# A nanobody against a bacterial helix-turn-helix protein

The surface this nanobody covered was a patch of helices and connecting loops, where leucines and alanines lay among acidic side chains and exposed backbone. It belonged to a bacterial HTH cro/C1-type domain-containing protein.

The target: MHLKKIIQLVKDRRESLQVTQEALAELSGVGLRTLKQFESGKGNPTLSTVQHIADALGMEVTLTIKDLRTDQ

The starting nanobody: QVKLEESGGGLVQAGGSLRLSCAASERLSSNYTIAWFRQAPGAEREFVAVIRGSNGNTYYADSVKGRFTISRDNAKVTVYLQMNNLKREDTAVYFCAVNLGGPAFGTAENVDYWGQGTQVTVSS

Backbone model:
């Protein structure tokens, strides 16, 4: 999954909750400029930054093991 | 099930202060958000302020910024709303609301449990 997909998932969640970027920045503790750069795709976010944003949206960042088997 | 109990409402003169309390019936995990909403007669419930349990960060509606302060105690069972410089337009029933999953509040749609409400009336 590329960073662009993660950004879109986060942005979609924020918009569905009707939370402004200003509110999300204050509640997540991520700076507003950092959040705007993240959502625009212009940042180089750390995993910690993504986790703080996700936590404030009731989301969790996880890793999964790929399933390369043929699905029956 | 979490039950929320508000207290501290009443009648106050414009320019005065009140402090509302919201007590949860049980200990909450660190991932909660607790918010205050208010509803004037004939209006929809509107967001006032929110605090996150995990980090204590807050956010306020523009209409109350600089006048209201949301806070919590160390036991994480009681959340407060300190209301200063009250105005007639602050007259409403104030509701405590909790979301146990921790999302930031933008609307009443994201509330898991509501309190019963406490009346605040600001006289001229």
């Amino acid at each position: 999954m590329h960073l662009k997909k993660i950004i879109q998932l986060v942005k979609d969640r924020r918009e569905s909750l009707q939370v402004t970027q200003e509110a999300l920045a204050e509640l997540s503790g991520v700076g507003l400029r950092t959040l705007k750069q993240f959502e625009s795709g212009k940042g180089n976010p750390t995993l910690s930054t993504v986790q703080h944003i996700a936590d404030a949206l009731g989301m969790e960042v996880t890793l999964t093991i790929k399933d390369l088997r043929t699905d029956q | 099930q979490v039950k929320l109990e508000e207290s501290g409402g009443g009648l106050v003169q414009a320019g005065g202060s009140l402090r509302l309390s919201c007590a949860a019936s049980e200990r909450l995990s660190s991932n909660y958000t607790i918010a205050w909403f208010r509803q004037a007669p004939g209006a929809e419930r509107e967001f006032v302020a929110v605090i996150r349990g995990s980090n204590g960060n807050t956010y306020y509606a523009d209409s109350v910024k600089g006048r209201f302060t949301i806070s919590r105690d160390n036991a994480k069972v009681t959340v407060y709303l300190q209301m200063n410089n009250l105005k007639r337009e602050d007259t409403a029933v104030y509701f405590c609301a909790v979301n146990l999953g921790g999302p930031a509040f933008g609307t009443a749609e994201n509330v898991d449990y509501w309190g019963q409400g406490t009346q605040v009336t600001v006289s001229s």

Every structure and outcome here was a model's prediction, and none was measured at the bench. Numbering runs sequentially along each chain, without an antibody scheme.

At the start, the binder's CDR2 gathered around target L27, with V50 against its side chain and R52, N55 and N57 hydrogen-bonded to its backbone. CDR3 reached target L17, Q18 and A56 through G58. We compared each mutant with the parent sequence, meaning the best design so far.

## N55L/Y59I

The predicted verdict on N55L/Y59I was a large loss. Binder N55 had bonded to the backbone of target L27, while Y59 lay across target E22, A23, E26 and L27. Leucine cannot make that bond and isoleucine lacks the broad ring, but the model could not place this mutant reliably.

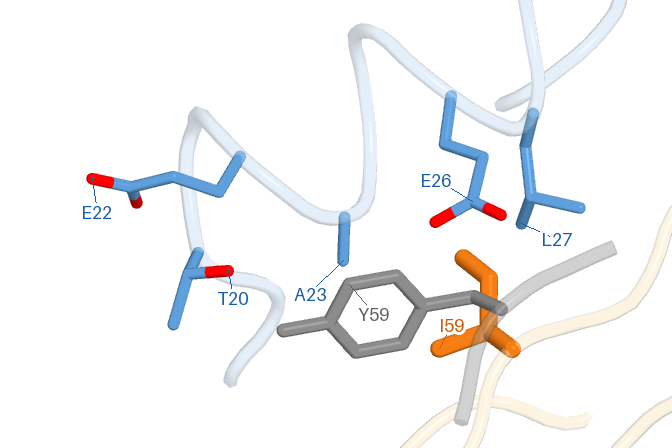
Y59I beside target E22, A23, E26 and L27, with the old side chain gray, the new one orange and the target's residues blue. Here and below, any dashes link polar atoms that lie close in one sampled model; the text counts only contacts that most of the models share.

## T107Y/N110Y

T107Y/N110Y made the binder much weaker in the prediction. Binder position 107 gave up its close contact with target Q18, although Y110 still met target L17. Binder N57 also lost its bond to the target L27 backbone, so the added bulk may have shifted the fit.

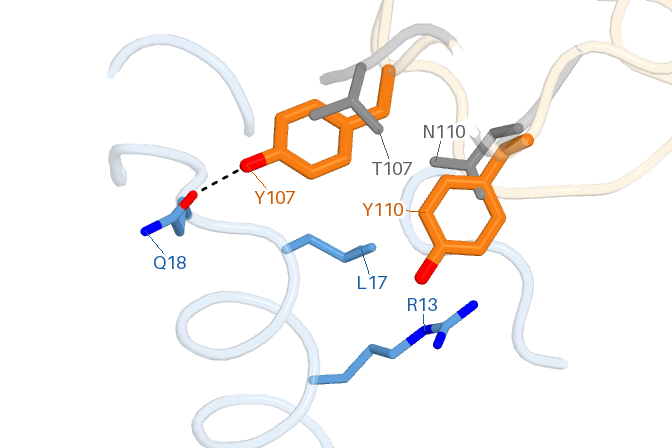
T107Y/N110Y near target R13, L17 and Q18, with the old binder laid onto the new pose.

## N57H/P103N

Predicted affinity for N57H/P103N went down. Binder H57 bonded to the backbone of target E26 and G29 instead of E26 and L27. Binder N103 found the target G58 backbone but abandoned proline's packing with L17 and L57, plausibly a poor exchange on a nonpolar patch.

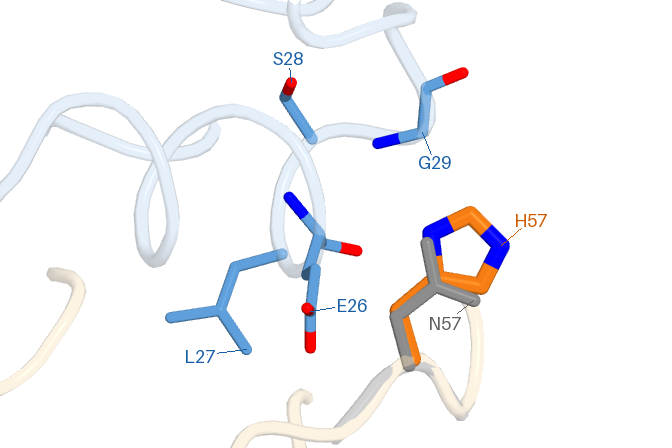
N57H beside target E26, L27, S28 and G29.

## G102D/A104M

For G102D/A104M, the computed binding outlook was negative. Binder position 102 stayed at the fringe, while M104 lost alanine's backbone bond to target A56 and found no lasting replacement. Perhaps methionine was too long to let the backbones meet.

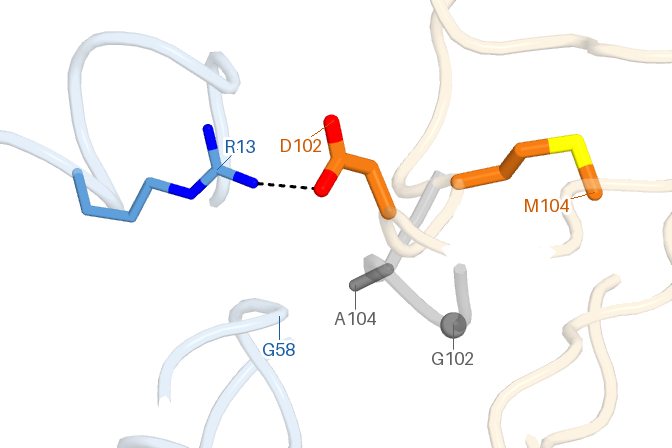
G102D/A104M near target R13 and G58, with the old binder laid onto the new pose.

## R52N/G102Y

Modelling R52N/G102Y suggested poorer binding. The shorter binder N52 kept the bond to the target L27 backbone but lost arginine's packing with L27 and A56. Binder Y102 reached target L17 and L57, yet its neighbor P103 let go of L17.

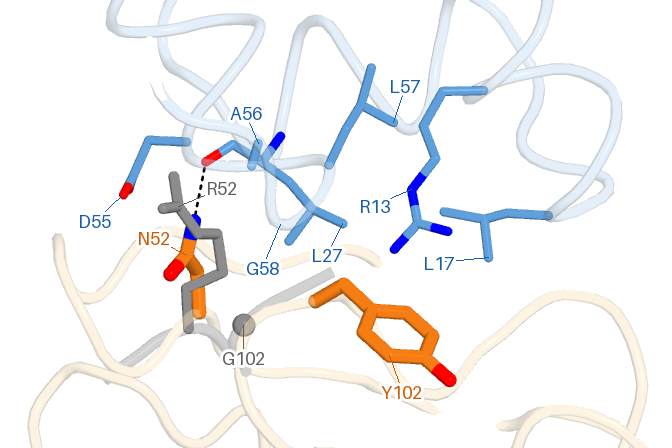
R52N/G102Y among target L17, L27, A56 and L57.

## N55D/F105Y

With N55D/F105Y, predicted binding fell below the parent's. Binder Y105 settled against target Q18, V19 and A23, where phenylalanine had only brushed V19. Binder D55, however, lost the bond to target L27, since a charged aspartate cannot donate to a backbone carbonyl.

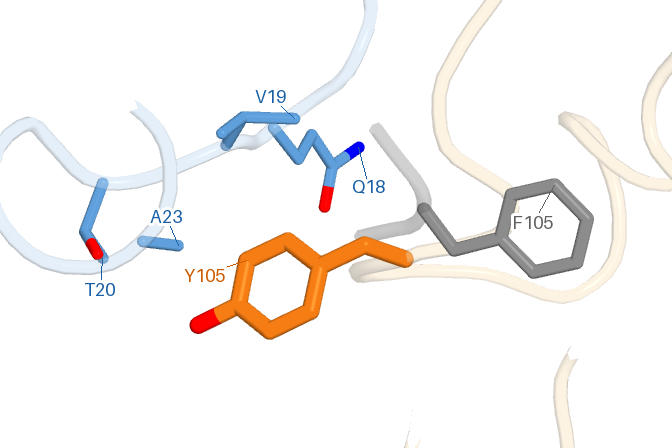
F105Y beside target Q18, V19, T20 and A23.

## N57I/P103Y

N57I/P103Y came out as a large predicted loss. Isoleucine removed the binder amide that had bonded to target E26 and L27, and tyrosine replaced the proline facing target L17 and L57. No dependable complex emerged, so contacts could not separate their effects.

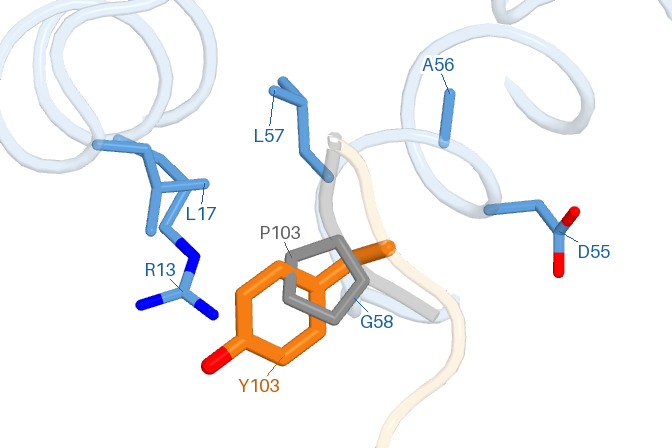
P103Y near target R13, L17, L57 and G58.

## N55H/N57L

N55H/N57L weakened modelled binding. Binder H55 made no persistent contact, and the binder's new leucine rested against target L27 and S28. Both asparagines' backbone bonds were gone, and nonpolar contact apparently did not compensate.

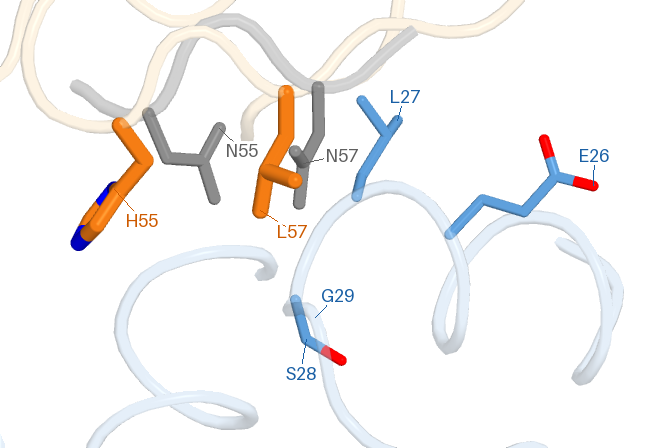
N55H/N57L beside target E26, L27, S28 and G29.

## T58S/G102W

Expected affinity dropped for T58S/G102W. Binder position 58 remained peripheral, while W102 reached target L17 and G58. Binder P103 moved from target L17 toward L27 and A56, and CDR2 lost bonds to the target E26 and L27 backbone. The large ring may have displaced its neighbors.

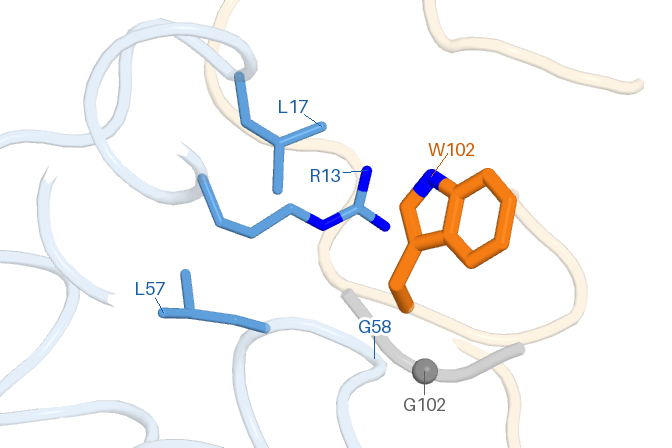
G102W near target R13, L17, L57 and G58.

## N57R/P103Y

The predicted outlook for N57R/P103Y was positive, and it became the parent sequence. Binder R57 traded asparagine's bonds for packing along target E26, L27 and G29, while Y103 covered target L17, L57 and G58 as proline had. Binder A104 gained contact with target L27, and G106 formed a backbone bond with target L17.

This mutant differed from N57I/P103Y only at position 57, so that residue mattered. Arginine's flexibility and positive charge probably suited this acidic edge better than isoleucine did.

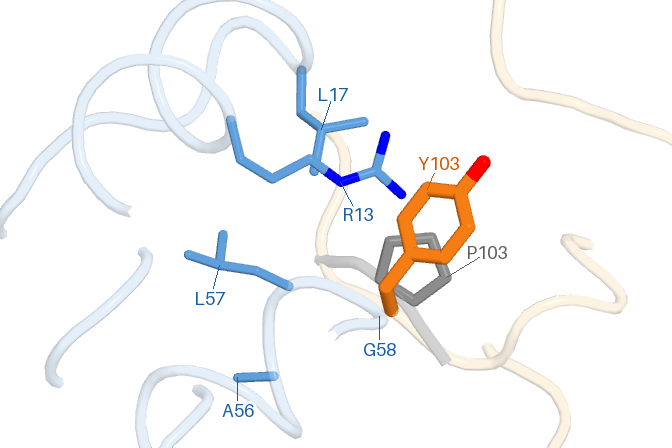
P103Y beside target L17, A56, L57 and G58.

## N55T/Y103P

Calculations on N55T/Y103P pointed to poorer binding. Binder T55 lost the bond to target L27, and the restored proline held only target L57. Binder G106 also lost its bond to target L17. That was consistent with tyrosine supporting CDR3, although either substitution could have caused the decline.

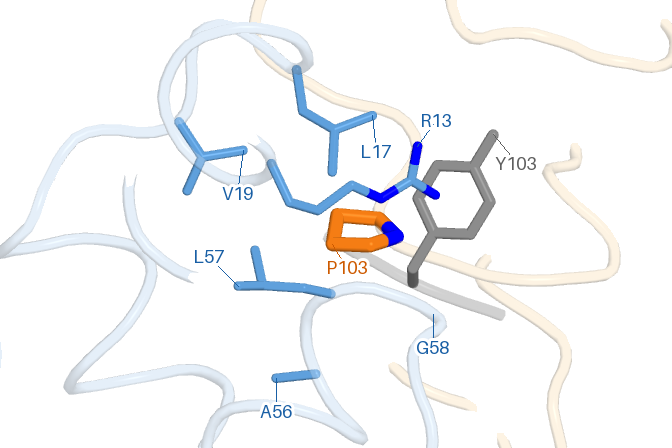
Y103P near target L17, V19, L57 and G58.

## R52I/G106V

R52I/G106V left predicted binding about level, and the parent stayed. Binder I52 kept the packing with target L27 and A56 but lost arginine's backbone bond and its salt bridge to target D55. Binder V106 lost the bond to target L17. New links, from binder K65 to target E26 and binder E109 to target Q18, may have offset this.

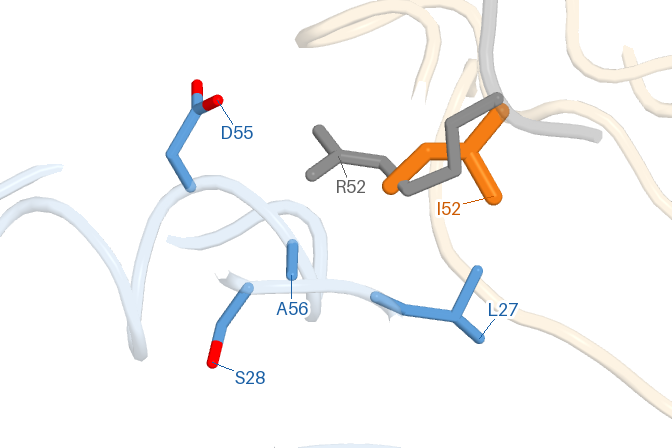
R52I beside target L27, S28, D55 and A56.

## T58V/G106E

The computed verdict on T58V/G106E was a gain, and both substitutions were carried forward. Binder V58 hardly met the target, just like threonine. Binder E106 exchanged the bond to target L17 for bonds to the side chain and backbone of T20, and lay against A23. Binder E109 and N110 also bonded to target Q18 and the L17 backbone, respectively, suggesting a better-seated CDR3.

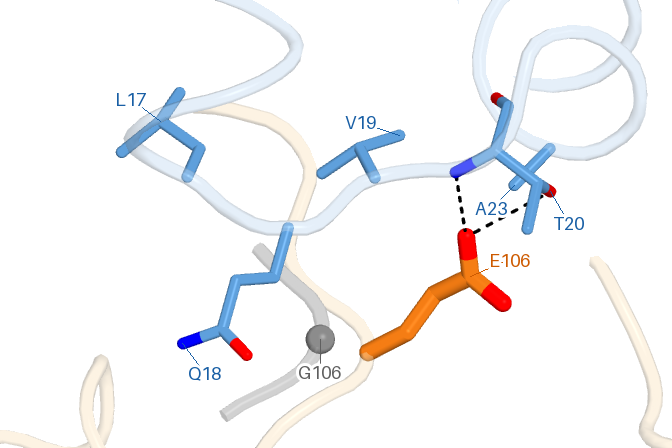
G106E beside target L17, Q18, T20 and A23.

## Y59F/E106T

Y59F/E106T improved modelled binding and became the parent sequence. Binder F59 covered target E22, A23, E26 and L27 just as tyrosine had, so the hydroxyl looked dispensable. Binder T106 lost the bonds to target T20 and only grazed Q18 and A23. The contacts did not explain this gain.

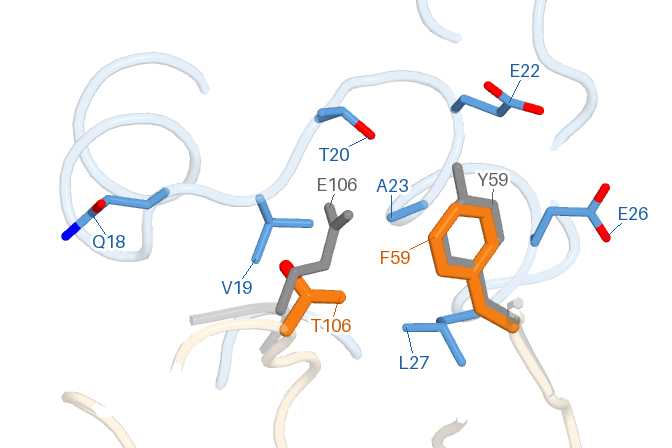
Y59F/E106T near target Q18, T20, A23, E26 and L27.

## R52Y/N110L

Predicted affinity for R52Y/N110L fell sharply. Binder Y52 still lay against target L27 and A56 and bonded to nearby backbone, but lost the salt bridge to target D55. Binder L110 touched target L17 without asparagine's backbone bond. Since R52I/G106V had tolerated losing the salt bridge, that alone seemed an insufficient explanation.

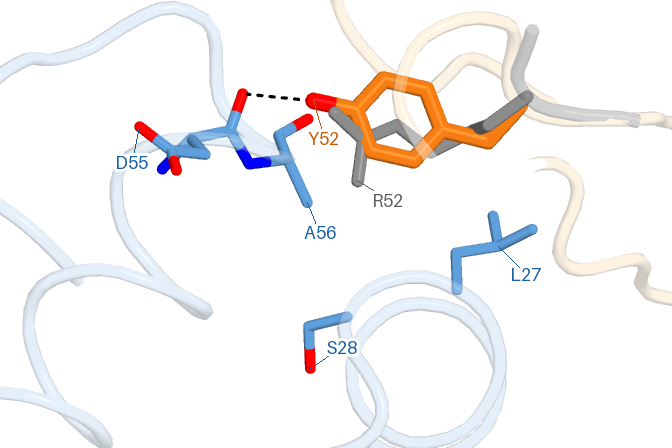
R52Y beside target L27, S28, D55 and A56.

## V58K/A104F

For V58K/A104F, the modelled outlook was strongly negative, with no trustworthy binding arrangement. Binder V58 had been peripheral, whereas A104 had nestled against target V19 and L27 while bonding to the A56 backbone. Phenylalanine plausibly overfilled that space, though the lysine was never tested separately.

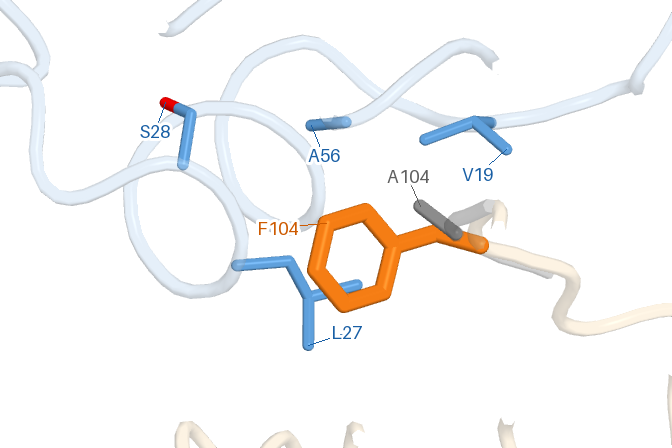
A104F near target V19, L27, S28 and A56.

## R52G/F59V

Modelling R52G/F59V suggested far poorer binding, and the complex could not be placed with any certainty. Glycine removed the binder side chain spanning target L27, D55 and A56, while valine replaced the ring over target A23 and L27. Together they probably left too little covering that leucine.

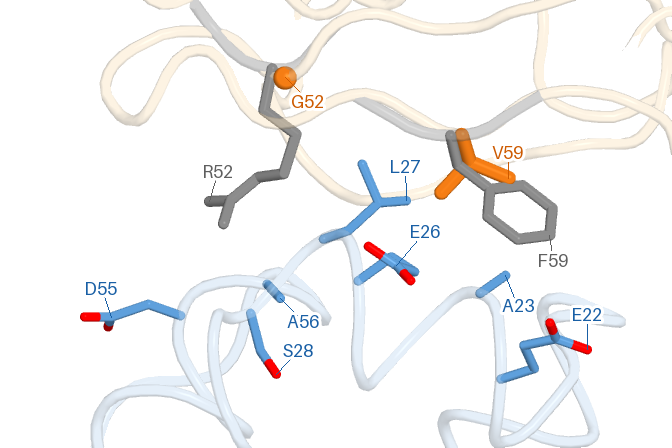
R52G/F59V near target A23, E26, L27, D55 and A56.

## N55D/F59H

With N55D/F59H, predicted binding was roughly flat, and the parent was kept. Binder D55 again lost the bond to target L27. Binder H59 kept a ring against target A23 and L27 and added a hydrogen bond to E26, which may have balanced that loss.

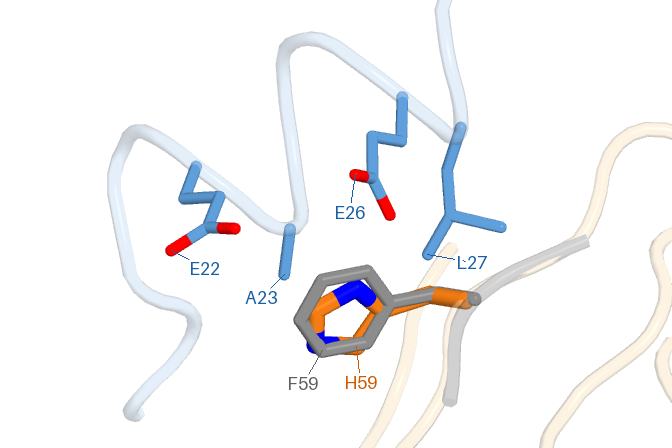
F59H beside target E22, A23, E26 and L27.

## R52A/A104N

R52A/A104N registered as a predicted loss. Binder A52 gave up arginine's polar contacts and scarcely reached target L27. Binder N104 kept the backbone bond to target A56 and added another through its side chain, but lost target V19. The extra bond apparently did not repay the missing contacts.

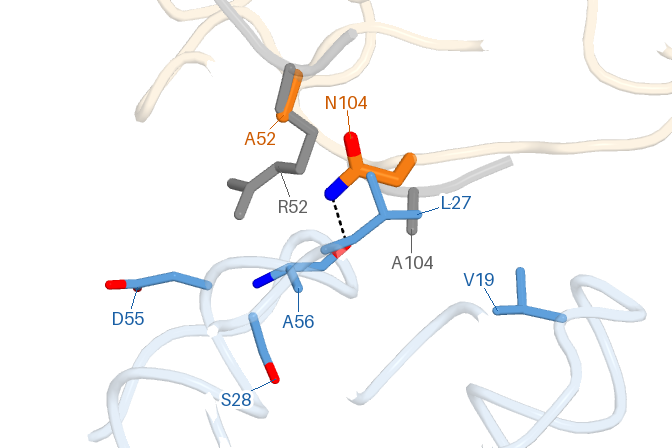
R52A/A104N near target V19, L27, D55 and A56.

## What this target asked of a binder

The best design carried N57R/T58V/Y59F/P103Y/G106T. It had a confidently modelled interface and was predicted to bind far better than the start.

Its sequence: QVKLEESGGGLVQAGGSLRLSCAASERLSSNYTIAWFRQAPGAEREFVAVIRGSNGRVFYADSVKGRFTISRDNAKVTVYLQMNNLKREDTAVYFCAVNLGGYAFTTAENVDYWGQGTQVTVSS

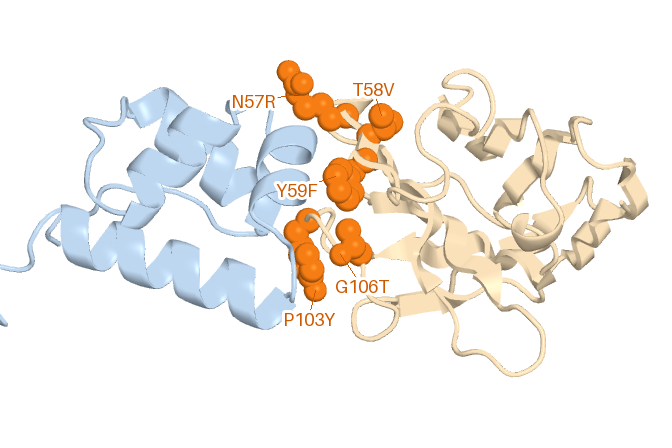
The whole final complex, with the target pale blue, the binder pale orange and side chains that differ from the start as orange spheres.

The predictions favored surrounding target L27 with both packing and backbone hydrogen bonds. On the binder, that meant V50, a long side chain at 52, an amide at 55, arginine at 57 and a flat ring at 59. Arginine at 52 also paired with target D55, although isoleucine there and aspartate at 55 were each tolerated alongside another substitution.

In CDR3, they favored tyrosine at 103 over target L17 and L57, and a small alanine at 104, whose backbone met target A56. Polar residues at 107, 109 and 110 engaged target Q18 and the L17 backbone. Positions 58 and 106 made little direct contact in the final design.

Because substitutions came in pairs, the cautions remained inferences. The predictions disfavored mutants that replaced glycine at 102, enlarged 104, shortened 52 severely, removed the ring at 59, or put leucine or isoleucine at 57 or large hydrophobic groups at 110. Above all, they discouraged new contacts that came at the expense of the hold around target L27 and A56.